# Nanobody variants against E. coli molybdenum cofactor biosynthesis protein B

The starting design is a 119-residue nanobody modelled against molybdenum cofactor biosynthesis protein B from Escherichia coli. Its CDR3 lies along a target strand and the adjoining loop, while CDR2 rests against neighbouring helices. All structures here are computed, and each gain or loss reflects a predicted interface rather than a measured affinity.

Target sequence: SQVSTEFIPTRIAILTVSNRRGEEDDTSGHYLRDSAQEAGHHVVDKAIVKENRYAIRAQVSAWIASDDVQVVLITGGTGLTEGDQAPEALLPLFDREVEGFGEVFRMLSFEEIGTSTLQSRAVAGVANKTLIFAMPGSTKACRTAWENIIAPQLDARTRPCNFHPHLKK

Starting design: QWQLVESGGGLVQAGGSLRLSCTASGFDISYAPMGWYRQTAGNEREWVAFISFNGNDNYADSVKGRFTISRDNAKNTVYLQMNSLKPEDTAVYYCAAFIFIGLKLVQYWGQGTPVTVSS

Backbone model:
Amino acid sequence: SQVSTEFIPTRIAILTVSNRRGEEDDTSGHYLRDSAQEAGHHVVDKAIVKENRYAIRAQVSAWIASDDVQVVLITGGTGLTEGDQAPEALLPLFDREVEGFGEVFRMLSFEEIGTSTLQSRAVAGVANKTLIFAMPGSTKACRTAWENIIAPQLDARTRPCNFHPHLKK
Amino acid sequence: QWQLVESGGGLVQAGGSLRLSCTASGFDISYAPMGWYRQTAGNEREWVAFISFNGNDNYADSVKGRFTISRDNAKNTVYLQMNSLKPEDTAVYYCAAFIFIGLKLVQYWGQGTPVTVSS
Repeated sequence: SQVSTEFIPTRIAILTVSNRRGEEDDTSGHYLRDSAQEAGHHVVDKAIVKENRYAIRAQVSAWIASDDVQVVLITGGTGLTEGDQAPEALLPLFDREVEGFGEVFRMLSFEEIGTSTLQSRAVAGVANKTLIFAMPGSTKACRTAWENIIAPQLDARTRPCNFHPHLKK
Repeated sequence: QWQLVESGGGLVQAGGSLRLSCTASGFDISYAPMGWYRQTAGNEREWVAFISFNGNDNYADSVKGRFTISRDNAKNTVYLQMNSLKPEDTAVYYCAAFIFIGLKLVQYWGQGTPVTVSS
């Protein structure tokens, strides 16, 4: 595919999935917003929802339907407990999954705590030309996903391919 | 034709060192995560090391502290420095590149370079 010689901003919405955090202590959501803005993207919305698959699905579906949102970054709700429902909420919404996102994320996130990194889930997909990434709720997990995977793929200059062709106008 | 070519394998005594190289042709690894894997006869390939496009590295527990992955994007090459080698490290070592083509992560593999660590 064609790559650009120019940076092209994207329009990003950010979702924090948490039963406990409010805007004041949403460190991972703030990290994603600030990082996206520093990279030159436009953060057009930000929300916090409870750890409930239908609340997640409702908010994300609204952004999928919006002409204004090209990318959704979701932090939280990706563990293996009963309350961790972000992958279950999102997978039925995808028109196409971004295959391999979770595998690369886990390889990059591996720590010397053995198999615990295999318990962290990350998923990505496209719905109505809206690109959606879900990652664990810690700032460290968000930094790993943003710096190593998401930011390069949202940069229209990245070779040989990037995700820009899959976005809304 | 996108290719990865490994080199640097061979026979080495236990406690010794080898440096494996993996050079890509036909594509630029500057934006690609890269990995090293190894395989013994009759077994599945085992992950050894992984490096992101911007240099963040990670290792399997069995090699941590002994092996170092690195990249030289100007030479389109990834390295695996293997120190304090043990007979258990004997395997064919494969280089892999992980590239998103469309929305799918595609894995490109080299032909492998054999490493034998003698007692």

Numbering is sequential along each chain and follows no antibody scheme. In CDR3, L103 and L105 form backbone hydrogen bonds with target E99, while F100 and L103 meet target V98 and F163. In CDR2, F50 covers target M107 and L108, and S52 and N56 hydrogen-bond to target N148. CDR1 adds a salt bridge from D28 to target R159.

## G102Y

Binder G102, in CDR3, only grazes target F163 and H166. With tyrosine the prediction is essentially unchanged, and the starting design stays. The ring rests against target H166, but binder L103 loses contact with target V98, so the effects may cancel.

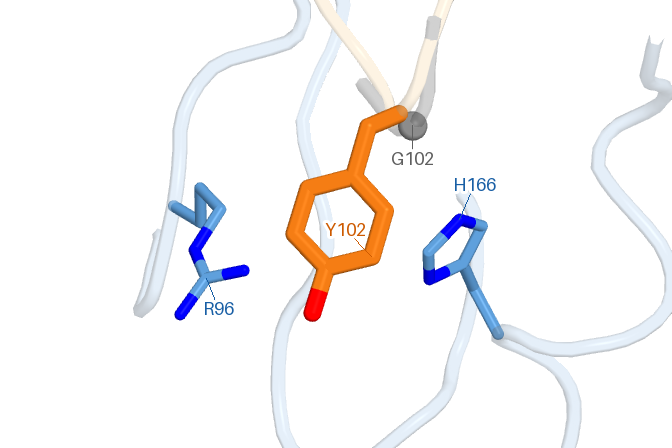
G102Y near target R96 and H166, with old side chains in gray, new ones in orange and target residues in blue. The close-ups each come from a single predicted structure, whose polar contacts are dashed; the text counts only contacts that most of the models share.

## F100T/L103R

Binder F100 contacts target V98, Q153 and F163, while binder L103 sits among target R96, V98, V126, F163 and H166. Replacing both brings a large predicted loss. The mutant cannot be placed reliably. Stripping hydrophobic bulk from this largely nonpolar patch is a likely cause, though the two substitutions are not separated here.

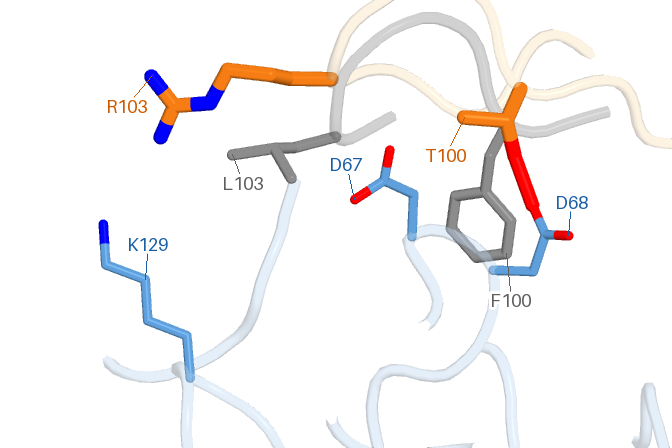
F100T/L103R with target D67, D68 and K129, the earlier binder overlaid on the mutant's pose.

## L103Q

This substitution changes only binder L103, the leucine lying against target V98, V126 and F163. The predicted loss is large, and no dependable pose emerges. Glutamine is close to leucine in size, which suggests that polarity is the difficulty.

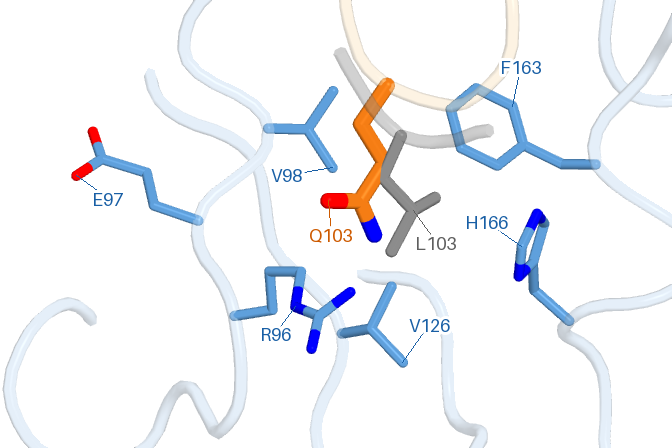
L103Q with target R96, E97, V98, V126, F163 and H166.

## L103E

The same binder leucine, which also touches target R96, becomes glutamate. Another large predicted loss follows, leaving the starting design in place. The model finds no convincing placement. Positive, neutral polar and negative replacements all point to a need for a hydrophobic side chain here.

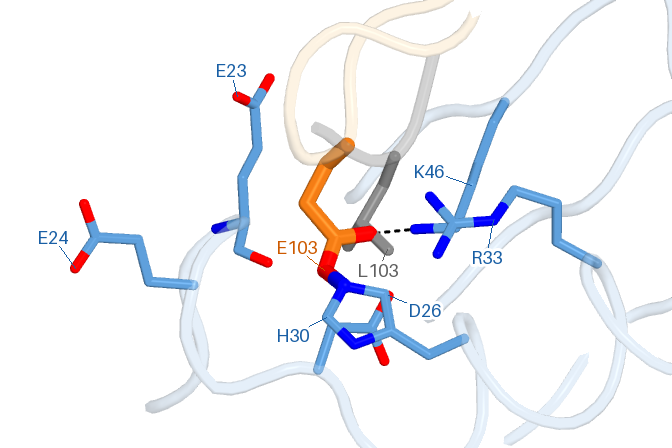
L103E with target E23, E24, D26, H30, R33 and K46, the earlier binder overlaid on the mutant's pose.

## N58Y/F100Y

Binder N58, in CDR2, hydrogen-bonds to the backbone of target M107, and binder F100 lies against target V98, Q153 and F163. The double mutant comes out about level with the start and is not kept.

Binder Y100 adds contact with target I149 and hydrogen bonds to the backbone of target E99 and F101, while binder Y58 bonds to target E147. The pose shifts, however, and binder S52 loses its bond to target N148, perhaps offsetting the additions.

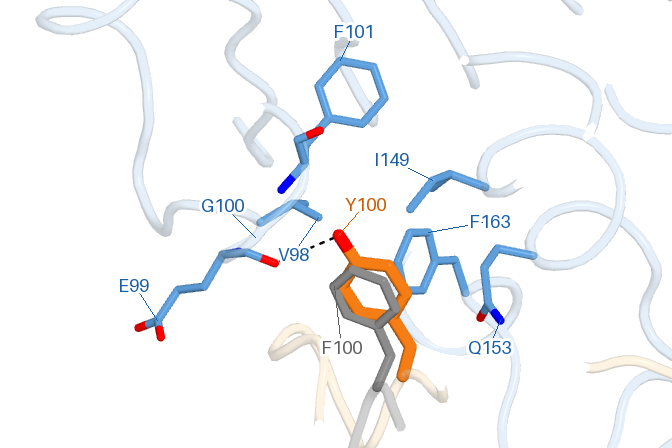
F100Y with target V98, E99, G100, F101, I149, Q153 and F163.

## F100W

Binder F100 alone is now replaced, at its site against target V98, Q153 and F163. Tryptophan gives a predicted gain, making this the best design so far. It keeps those contacts, reaches target V104 and I149, and hydrogen-bonds to the backbone of target E99. The indole probably fills the hydrophobic site more fully while offering its NH to a backbone carbonyl.

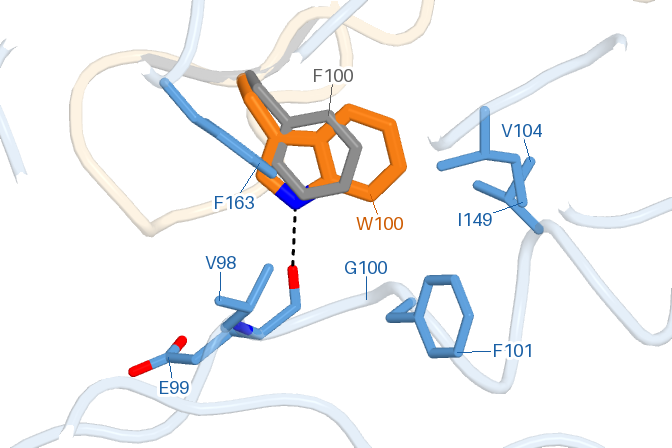
F100W with target V98, E99, G100, F101, V104, I149 and F163.

## K104R/Q107K

In CDR3, K104 leans on target E99, and Q107 has no lasting contact. Together the substitutions yield a predicted gain, and both are carried forward. Binder R104 only brushes target E99, whereas binder K107 forms a salt bridge with target E103. That charge pair is a plausible explanation, but neither substitution is tested alone.

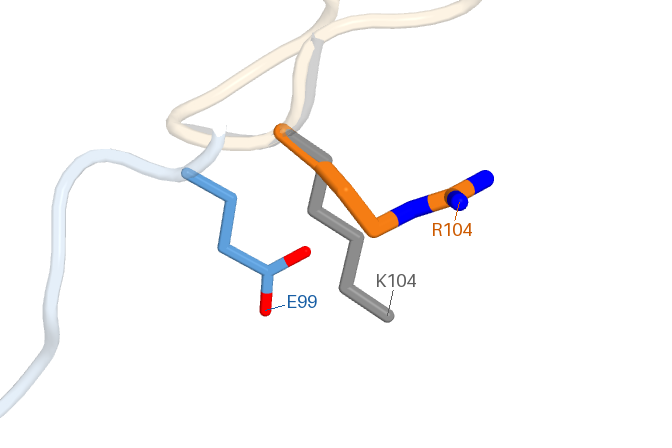
K104R beside target E99.

## L105Q

Binder L105 lies over target G100 and V104, and its backbone pairs with target E99. Glutamine causes a large predicted loss, so leucine stays. There is no trustworthy pose to inspect, but a polar amide presumably suits this nonpolar contact poorly and may unsettle the backbone pairing.

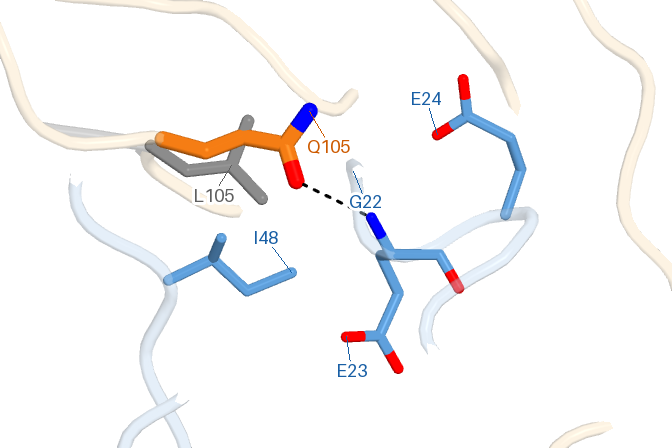
L105Q with target G22, E23, E24 and I48, the earlier binder overlaid on the mutant's pose.

## F53H

Binder F53, in CDR2, touches target N148 and P152. A slight predicted gain brings histidine into the best design so far. It meets the same residues, so local contacts do not explain the difference. Elsewhere, binder R104 gains a salt bridge to target E99, while binder D28 loses its bridge to target R159.

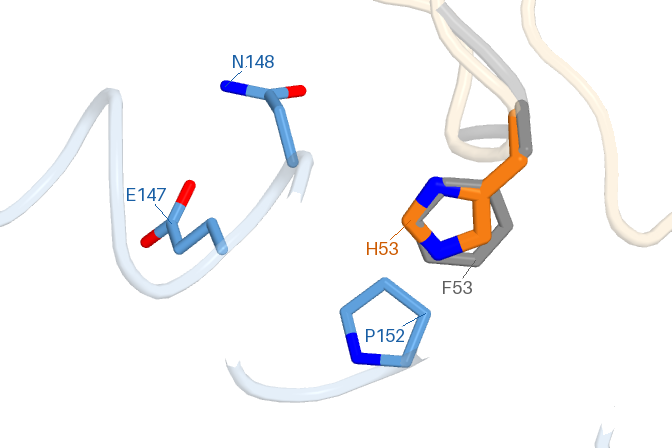
F53H with target E147, N148 and P152.

## P33Y/N54V

Binder P33, in CDR1, makes no consistent contact, and binder N54 skims target E147 and N148. The pair is a slight predicted gain and is retained. Binder Y33 reaches target V104 and L108 and bonds to the backbone of target N148, a residue that binder V54 also rests against. Fuller coverage of these helices may help, though the credit cannot be divided.

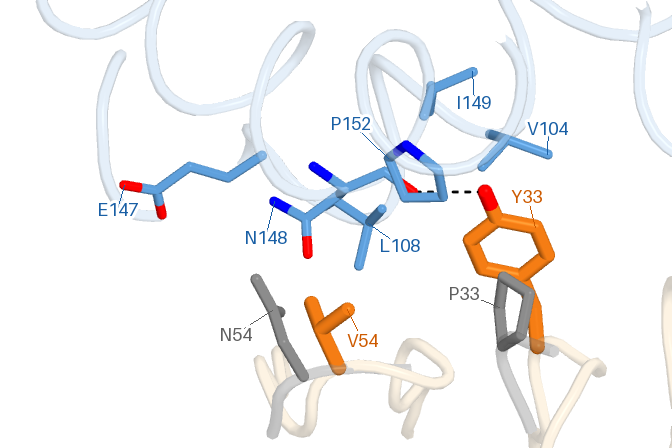
P33Y/N54V with target V104, L108, E147, N148, I149 and P152.

## S52I

Binder S52 touches target L108 and N148 and hydrogen-bonds to the latter. The mutant shows a predicted loss and is set aside. Isoleucine keeps both neighbours but lacks the bond, and binder Y33 loses contact with target L108. A small hydroxyl seems to fit here better than branched bulk.

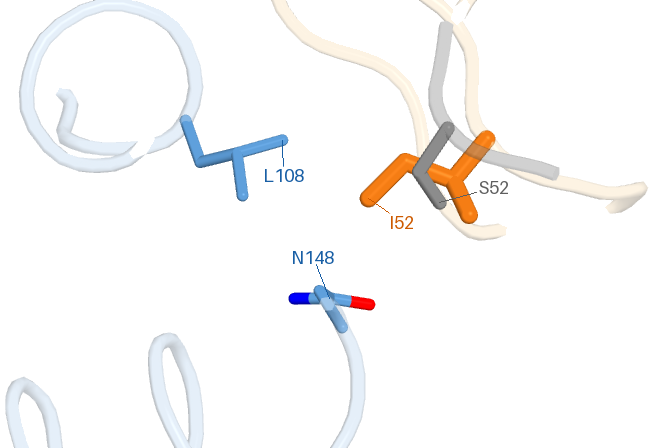
S52I with target L108 and N148.

## Y33N/H53P

Binder Y33 engages target V104, L108 and the N148 backbone, while binder H53 meets target P152. Changing both produces a predicted loss, and neither is kept. The new residues make only glancing contacts, so reduced coverage of the helices is the likely cost.

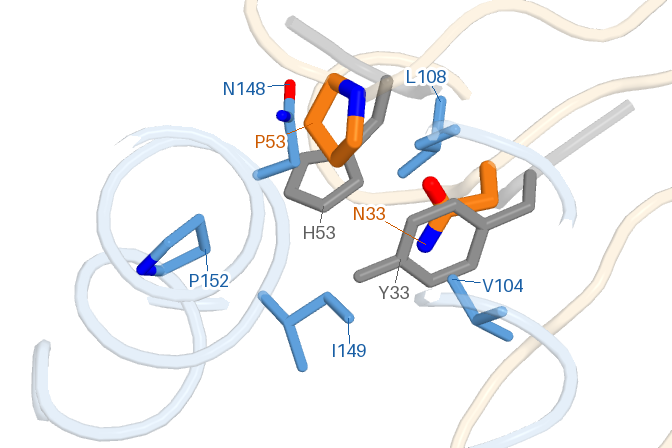
Y33N/H53P with target V104, L108, N148, I149 and P152.

## N56G/I99T

Binder N56 hydrogen-bonds to target N148, and binder I99 contacts target P160. The prediction hardly moves, and the best design so far stands. Both contacts fade, while binder Y37 picks up target M107 and binder N58 meets target L108 and F110. The original contacts may be dispensable, or the new ones may compensate.

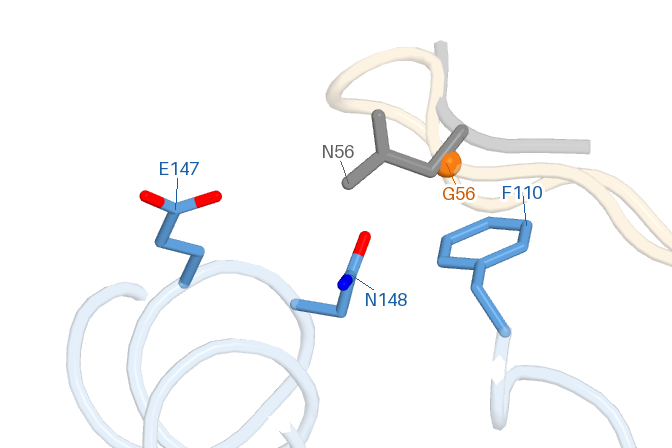
N56G with target F110, E147 and N148.

## H53P

Binder H53, next to target P152, becomes proline with binder Y33 left intact. The result is neither a clear predicted gain nor a loss, and histidine stays. Proline has no persistent target contact, suggesting that this position contributes little. It also points to Y33N as the main liability in Y33N/H53P.

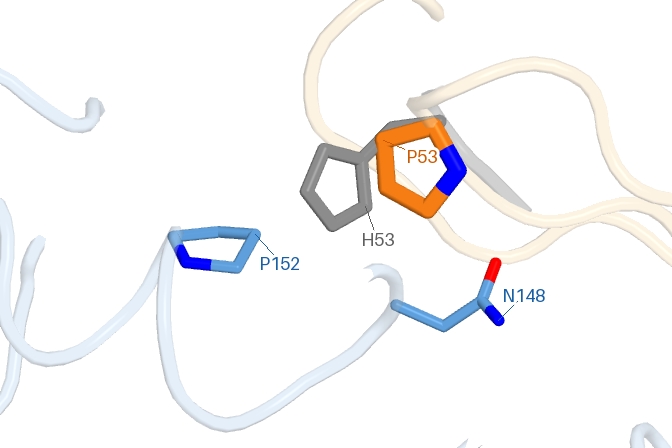
H53P with target N148 and P152.

## N58W

Tryptophan replaces binder N58, which bonds to the backbone of target M107. This is a predicted loss, so asparagine remains. Binder W58 contacts target L108 and E111 and bonds to the L108 backbone. Meanwhile, binder Y33 and S52 lose target L108, and binder W47 loses target M107. The large ring appears to make its contacts at its neighbours' expense.

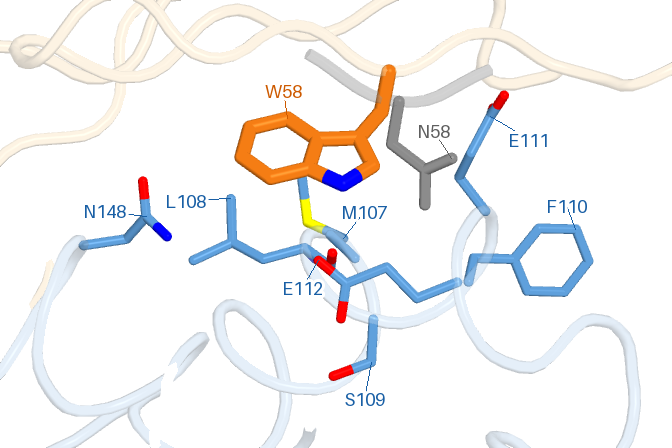
N58W with target M107, L108, S109, F110, E111, E112 and N148.

## S52V/N58Y

Binder S52 and N58 hydrogen-bond to target N148 and the M107 backbone, respectively. A predicted loss rules out this pair. Both new side chains touch target L108, and the tyrosine reaches target E111, but both bonds disappear. Either substitution could be responsible, given the losses with S52I and N58W, although N58Y was tolerated alongside F100Y.

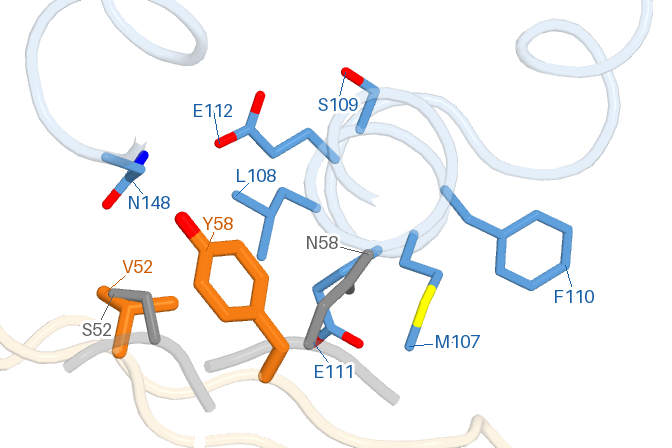
S52V/N58Y with target M107, L108, S109, F110, E111, E112 and N148.

## Y33M

Binder Y33 spans target V104 and L108 and bonds to the target N148 backbone. Methionine leaves the prediction about even and is not adopted. It keeps only the contact with target V104, while binder N58 gains a backbone hydrogen bond from its partner, target L108. Nonpolar reach may matter more at this position than the tyrosine hydroxyl.

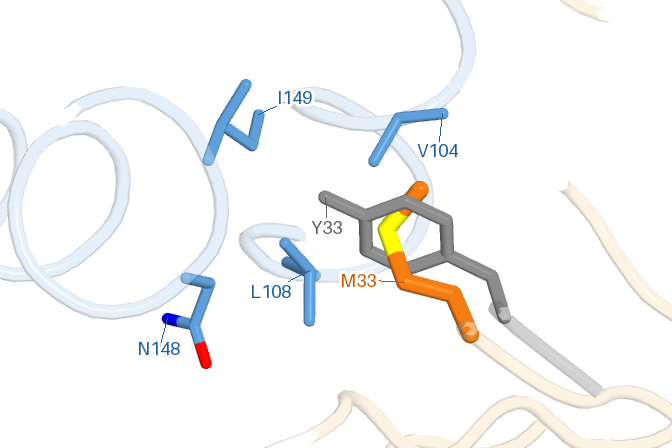
Y33M with target V104, L108, N148 and I149.

## P33Y/F53H/N54V/F100W/K104R/Q107K

These substitutions make up the best design overall, a large predicted gain over the start with a confidently modelled interface.

Final design: QWQLVESGGGLVQAGGSLRLSCTASGFDISYAYMGWYRQTAGNEREWVAFISHVGNDNYADSVKGRFTISRDNAKNTVYLQMNSLKPEDTAVYYCAAFIWIGLRLVKYWGQGTPVTVSS

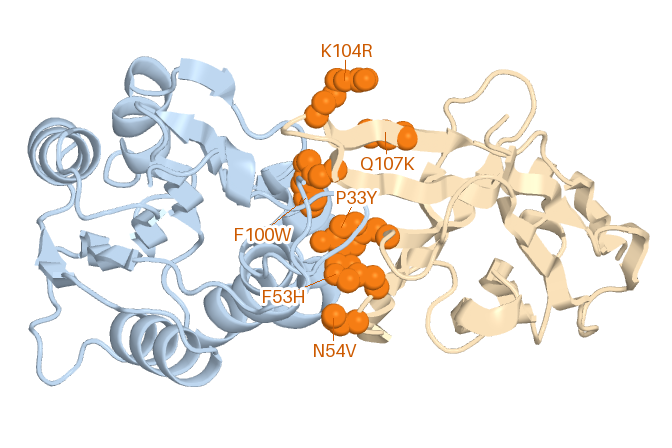
The final complex, with the target in pale blue, the binder in pale orange and side chains that differ from the start as orange spheres.

## What the predictions favor

Above all, the predictions favor a hydrophobic CDR3 whose backbone pairs with target E99. Binder W100 fills the site lined by target V98, F101, V104, I149 and F163. Binder L103 covers target V98, V126 and F163, and binder L105 covers target G100 and V104. Positive charge near target E99 and E103 also appears useful, although binder R104 and K107 are supported only as a pair.

Against the helices around target L108 and N148, the preference is for tyrosine or methionine at binder position 33 and small hydrogen-bonding residues at 52 and 58. Binder positions 53, 56, 99 and 102 look more tolerant.

The main things to avoid are polar or charged side chains in place of binder L103 and L105, branched hydrophobic residues at 52, tryptophan at 58 and, probably, a short polar residue at 33.